A binder for this site on RNA polymerase sigma-70 factor faces a problem of mixed chemistry: the largely helical surface sets nonpolar side chains, which favor burial, among charged and polar ones, which are costly to strip of water.

Target sequence: MQRSTYTSQLDELNDEVLLEQFRQGNTLAFEELYKRFWGVLYLQAYRILTQEEDAQDIVQEVFTALWTKAANIQLSGSLAAYLYAATRNRVLNMLASKRTYQTHLSSLKHFLSGTNNNSLQYITEKEITARMEREIRALPAKMREVFELSRKTSLTHKEIAHQLQLSQETVKKQISNAIRTLRHKMAHFPFFL

Starting minibinder, 63 residues: SEAVRNVFLAVKFLLSEYKQGEIDASEAIFIFSDHSDEFRDSSPEDRETIQSLYLYLEIKVSD

In silico complex, binder last:
């Protein structure tokens, strides 16, 4: 069997077509999806967990779930977005199971339930959000468009690039520049409210 | 709204913990994300405000 030749033909298909072929029994389509996404999902998990074994476990669990649930998955967006979200959710669950994370989450919940609150004025919350929205509106028009799509939707950088007819590199640069601009503009705004 | 107020207080708590060195930036973001997910069914206006508060937290804890 000429596996490399067959795999080369599969590598020309988009992700969603590969998923459909896997649903129909073509396990080589799943292997292609695995090759496409393993590295990027691993890096996503590793950046947060900083432990190779944990990151490997997360990615393995994501692909195991994809394999077992393929027939029942209904994509609201791209397969890439689904896989990134599945990875992120599993990273959060792993962190949530650790005792240190549970301690900090518990402390937050306790603080929020306090009745004798030194809680901030409602006005202060509105001042932060109003200032942030004002600075977002002040971004250059193309930068604002890219940034708003990134934060208000589940679109990947690739999907934003396609929708706006930009390169992925341009999308990444616009988002990075937007964040850097906002960080500078908000640096003098007090956080101690 | 109560959802927005709750999330705002969470931001204040997490920034205080971050400034005191009790949590790092990654922990602050993930605790916020886990907490704020409870309000994913809020009104569109509240969800937009919660997104702004997330951005504010992210900016303040950036390296």
């Amino acid at each position: 069997m000429q596996r490399s030749t067959y795999t080369s033909q599969l590598d020309e298909l988009n992700d969603e077509v590969l998923l459909e072929q896997f649903r129909q029994g073509n396990t080589l389509a799943f292997e292609e999806l695995y090759k496409r996404f393993w590295g990027v999902l691993y890096l996503q998990a590793y950046r947060i967990l900083t432990q190779e074994e944990d990151a490997q476990d997360i990615v393995q669990e994501v692909f195991t779930a994809l394999w077992t649930k393929a027939a029942n998955i209904q994509l609201s967006g791209s397969l890439a977005a689904y896989l990134y979200a599945a990875t992120r959710n599993r990273v959060l669950n792993m962190l949530a199971s650790k005792r240190t994370y549970q301690t900090h989450l518990s402390s937050l919940k306790h603080f929020l339930s306090g009745t004798n609150n030194n809680s901030l004025q409602y006005i202060t919350e509105k001042e932060i959000t109003a200032r942030m929205e004002r600075e977002i509106r002040a971004l250059p028009a193309k930068m604002r468009e890219v940034f708003e799509l990134s934060r208000k939707t589940s679109l990947t950088h690739k999907e934003i690039a396609h929708q706006l007819q930009l390169s992925q590199e341009t999308v990444k640069k616009q988002i990075s520049n937007a964040i850097r601009t906002l960080r500078h503009k908000m640096a003098h705004f007090p956080f101690f409210l | 709204s109560e959802a927005v107020r709750n999330v705002f207080l969470a931001v204040k708590f997490l920034l205080s913990e971050y400034k005191q060195g009790e949590i790092d930036a990654s922990e602050a973001i993930f605790i916020f994300s886990d907490h704020s997910d409870e309000f994913r069914d809020s009104s569109p206006e509240d969800r937009e405000t919660i997104q702004s508060l997330y951005l504010y937290l992210e900016i303040k804890v950036s390296d």

All structures and binding effects here are model predictions, so experiments might show otherwise. Each trial alters the parent, meaning the best design so far.

Problem: Does predicted binding survive V4E intact?

Solution: No, it is predicted to weaken, and the starting design remains the parent. The substitution puts a negative charge in the binder's first helix. Neither design can be placed reliably on the target, so contacts cannot explain the result.

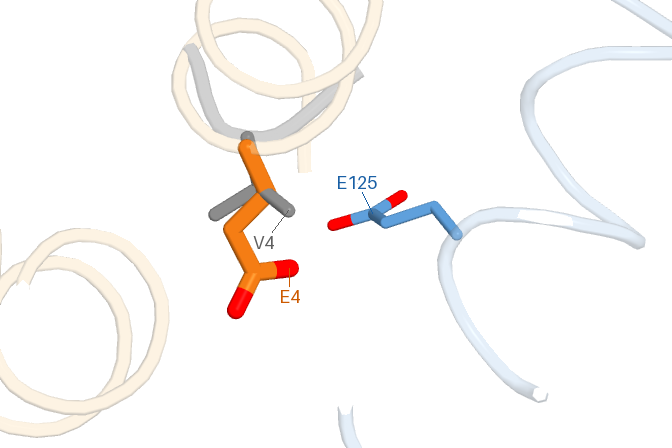
V4E is shown with target E125, with the old side chain gray, the new one orange and the target blue. In every panel, a dashed line is a polar contact in that particular model; a bond that most other predictions lack is treated as absent in the text.

Problem: True or false: A10S with I31L would boost the binder's predicted affinity.

Solution: False; predicted affinity goes down, and both are dropped. The pair adds a hydroxyl to the first helix and reshapes a nonpolar side chain in the second. With the binding geometry still uncertain, neither can be singled out.

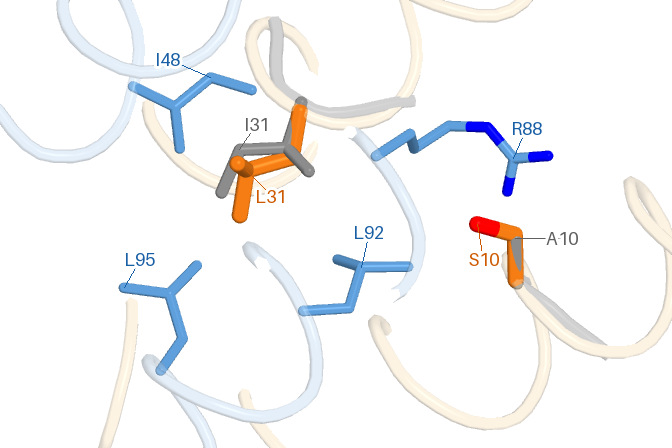
A10S and I31L are shown with target I48, R88, L92 and L95.

Problem: What consequence do K12Q and K60M together have for modelled binding?

Solution: Modelled binding becomes stronger, and this variant becomes the parent. The binder now takes a definite position, with Q12 in its first helix against target F191 and M60 in its third against target M186. Uncharged side chains plausibly suit these nonpolar partners better than lysines do, though the trial does not separate the two substitutions.

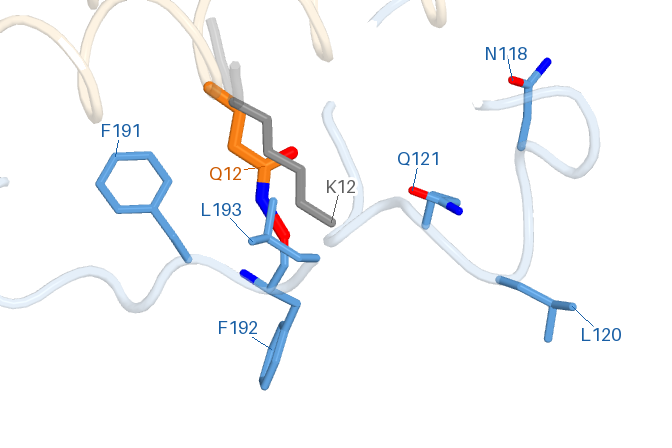
K12Q is shown with target N118, L120, Q121, F191, F192 and L193.

Problem: Label the V4T variant as gain, loss, or neutral for predicted binding.

Solution: A predicted gain, and T4 is kept. Valine simply rests against target E125, whereas the similarly sized threonine also donates a hydrogen bond, a likely source of the benefit. Binder L53 and the backbone of binder R5 now engage E125 too, while binder Y56 leaves target F191.

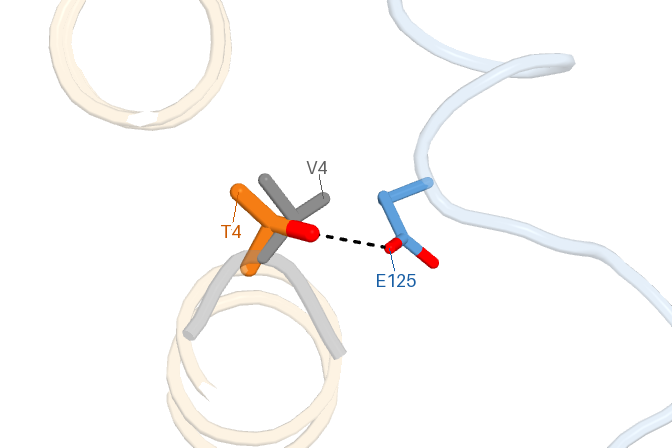
V4T is shown with target E125.

Problem: Does computed binding survive F13L with L55F intact?

Solution: No, computed binding weakens sharply, and the parent stands. In the parent, first-helix F13 lies against target S107, L108 and F111, and third-helix L55 against target M132, F147 and R151. The variant has no dependable placement. Shrinking one side chain may leave a gap and enlarging the other may cause crowding; either or both could be responsible.

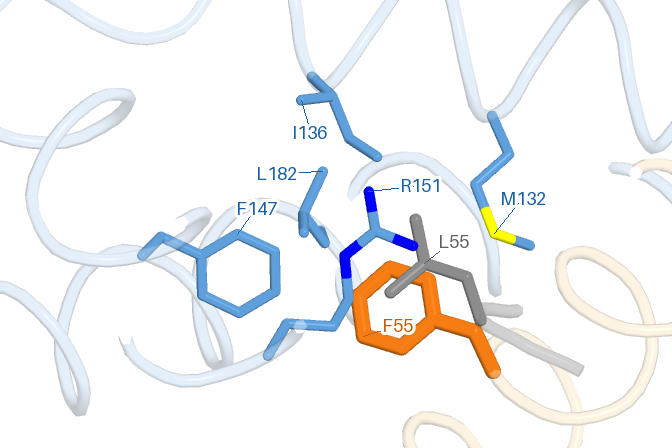
L55F is shown with target M132, I136, F147, R151 and L182.

Problem: True or false: I23M with S36I would boost predicted affinity.

Solution: True, predicted affinity goes up, and both are carried forward. Binder M23, in a loop, meets target H104 as isoleucine does, and second-helix position 36 has no lasting contact with the target before or after. Binder Q12 picks up target F192, but the contacts offer no clear explanation.

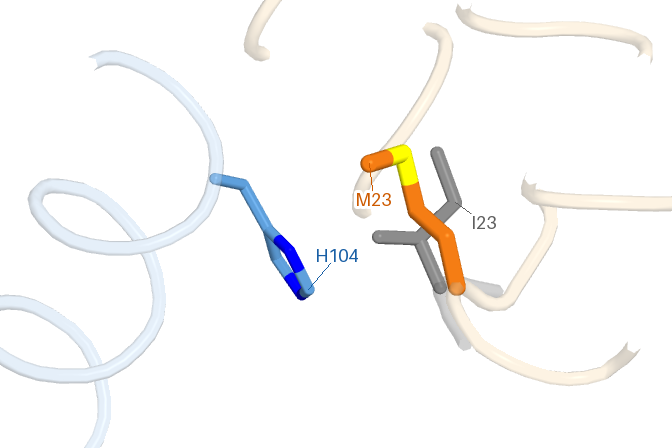
I23M is shown with target H104.

Problem: What consequence does M60Q have for expected binding?

Solution: Binding is expected to become weaker, so M60 stays. Methionine nestles against target R183, M186 and A187, while glutamine only grazes the first two. Its polar amide probably suits this patch less well. Elsewhere, binder F30 gains target L92 and binder L53 loses target E125.

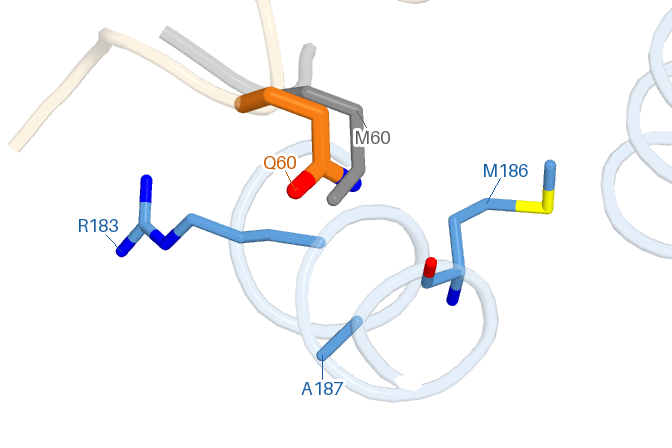
M60Q is shown with target R183, M186 and A187.

Problem: Label the H35K variant as gain, loss, or neutral for modelled binding.

Solution: A modelled loss, leaving the parent unchanged. H35, in the binder's second helix, covers target L108 and L112; lysine merely brushes L112. A compact, mostly neutral ring seems a better neighbor for leucines than a flexible, charged chain.

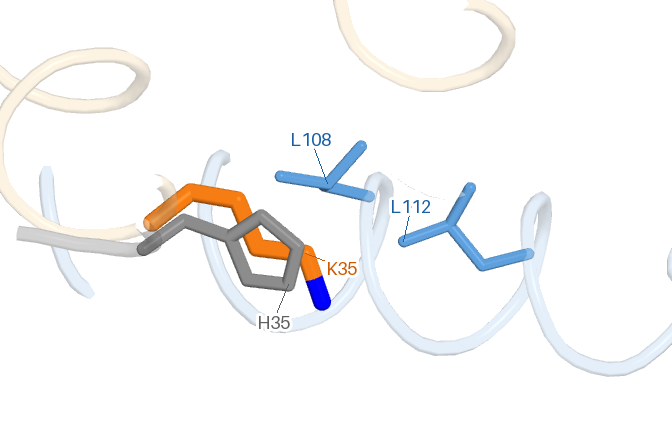
H35K is shown with target L108 and L112.

Problem: Does predicted binding survive Y56R intact?

Solution: No, it is predicted to weaken greatly, and Y56 is retained. This third-helix ring sits among target I128, M132, M186 and F191. With arginine, the binder has no well-defined position, probably because this oily patch cannot compensate for burying a charge.

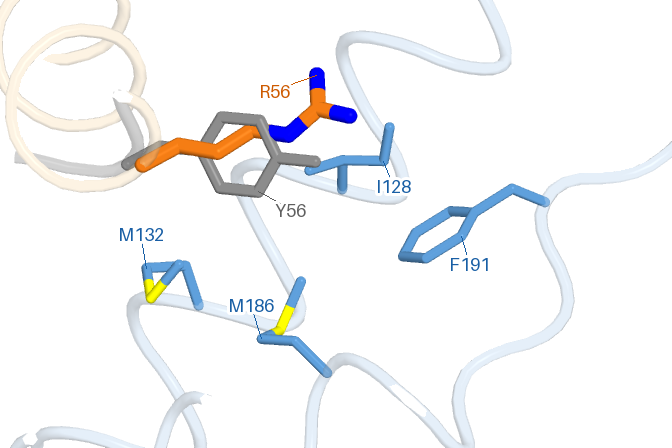
Y56R is shown with target I128, M132, M186 and F191.

Problem: True or false: L55W would boost computed affinity.

Solution: False; computed affinity falls, and L55 stays. Leucine contacts target F147 and R151, whereas tryptophan keeps R151 and trades F147 for target M132 and K152. Binder E58 gains a salt bridge to target R151 and binder F30 reaches target L92, but binder R5 and Q12 lose target E125 and F192, respectively. The bulky ring may shift the wider interface unfavorably.

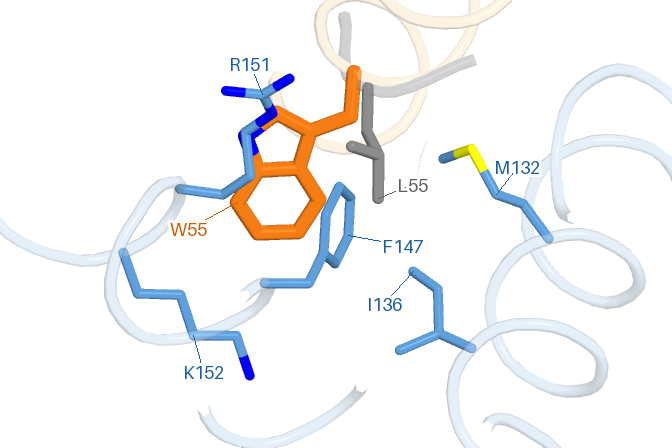
L55W is shown with target M132, I136, F147, R151 and K152.

Problem: What consequence does F13Q have for predicted binding?

Solution: Predicted binding becomes much weaker, so F13 remains. Glutamine still reaches target L108 and F111 but loses S107. Binder Q12 also loses target F191, while binder L9 gains target N116. An amide is presumably a poor substitute for a broad nonpolar ring, even when it touches some of the same partners.

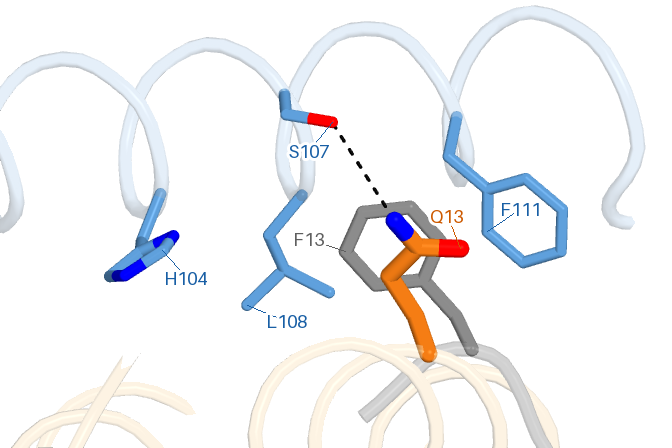
F13Q is shown with target H104, S107, L108 and F111.

Problem: Label the variant with T4H and L53Y as gain, loss, or neutral for expected binding.

Solution: An expected loss, and neither is kept. Histidine forfeits threonine's hydrogen bond to target E125 and scarcely reaches it. In the third helix, Y53 preserves leucine's contacts with target E125 and T129 and adds a hydrogen bond to E125. The new bond may not repay the lost one, but neither substitution is tested alone.

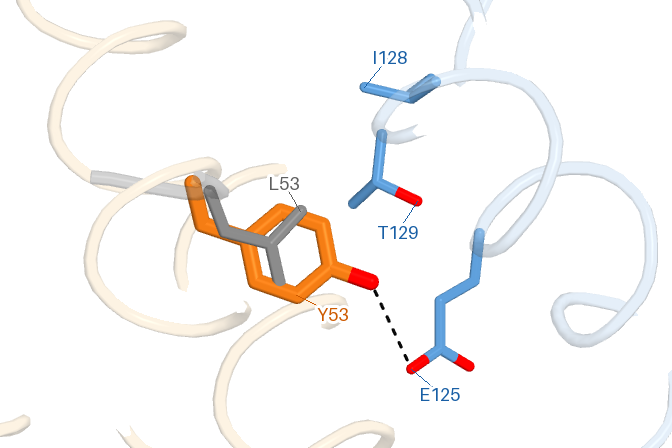
L53Y is shown with target E125, I128 and T129.

Problem: Does modelled binding survive H35R intact?

Solution: No, modelled binding weakens, and H35 stays. Like lysine, arginine gives up target L108 and only skims L112, again suggesting that a long, charged chain fits poorly here. New contacts from binder F30 to target L92 and A96, and a salt bridge from binder E58 to target R151, apparently fail to compensate.

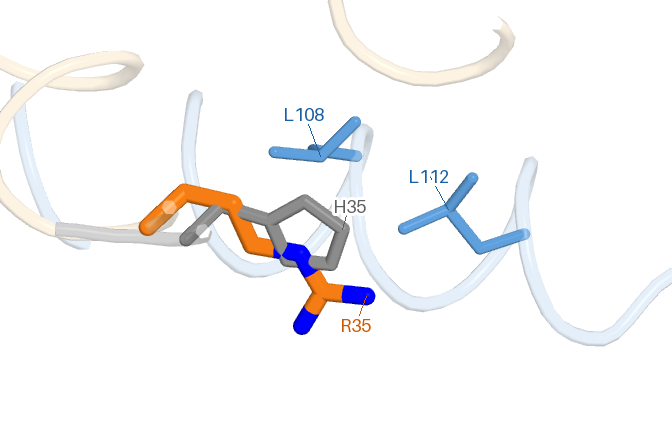
H35R is shown with target L108 and L112.

Problem: True or false: A10E would boost predicted affinity.

Solution: False; predicted affinity drops steeply, and A10 is retained. Alanine tucks its methyl group against target L108, whereas the glutamate variant cannot be positioned with confidence. Added bulk and charge beside a leucine are plausible causes.

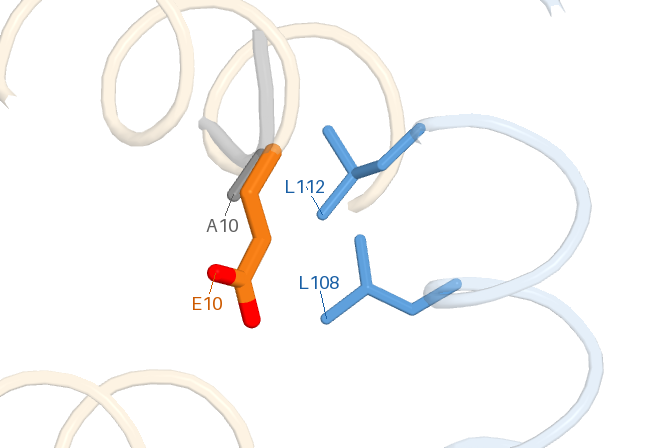
A10E is shown with target L108 and L112.

Problem: What consequence does F8G have for computed binding?

Solution: Computed binding becomes much stronger, and G8 is adopted. First-helix F8 presses on target I123, T124, E125 and I128, while glycine makes only a glancing contact with E125. However, binder L9 and Q12 now meet target Y122, and Q12 hydrogen-bonds to the backbone of target I123, though it loses target F192. Removing the ring probably lets this target loop settle closer to the helix.

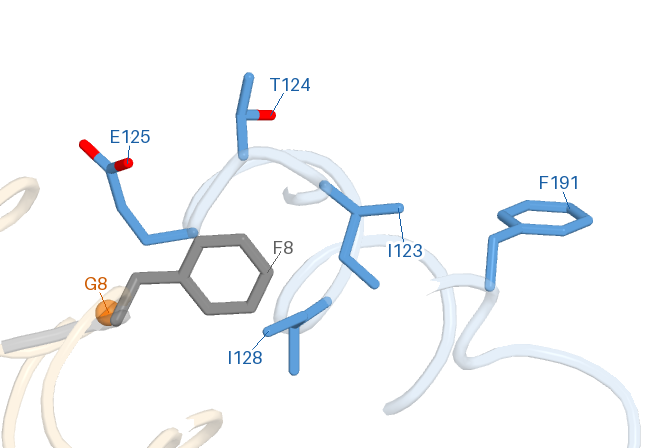
F8G is shown with target I123, T124, E125, I128 and F191.

The best design overall carries V4T, F8G, K12Q, I23M, S36I and K60M. It has a confidently modelled interface and is predicted to bind far better than the start.

Final sequence: SEATRNVGLAVQFLLSEYKQGEMDASEAIFIFSDHIDEFRDSSPEDRETIQSLYLYLEIMVSD

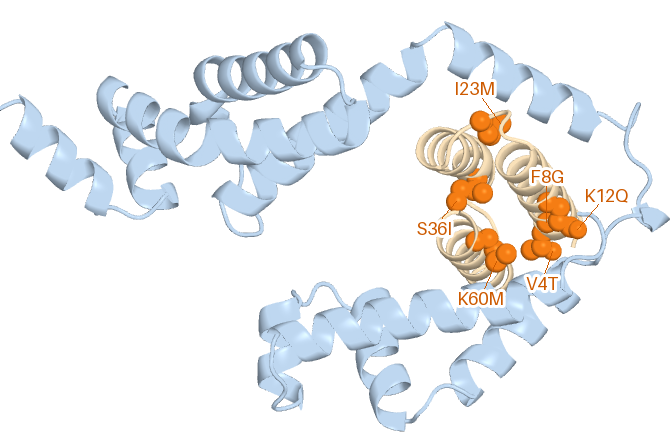
The final complex is shown with the target pale blue, the binder pale orange and side chains that differ from the start as orange spheres.

The predictions favor a binder that covers two largely nonpolar patches. Around target L108, F111 and L112, they prefer aromatic F13, small A10 and the compact ring of H35. Across target I128, M132, F147 and M186, they prefer aromatic Y56, moderately sized L55 and nonpolar M60. Near the target's Y122 loop, they favor glycine at binder position 8, accompanied by hydrogen bonds from T4 to target E125 and from Q12 to the target backbone. Binder E38 and D63 form salt bridges to target K109 and R183, though no trial tests their value.

The predictions argue against long, charged side chains at binder positions 10, 35 and 56, glutamine at 13 and 60, and bulky rings at 8 and 55.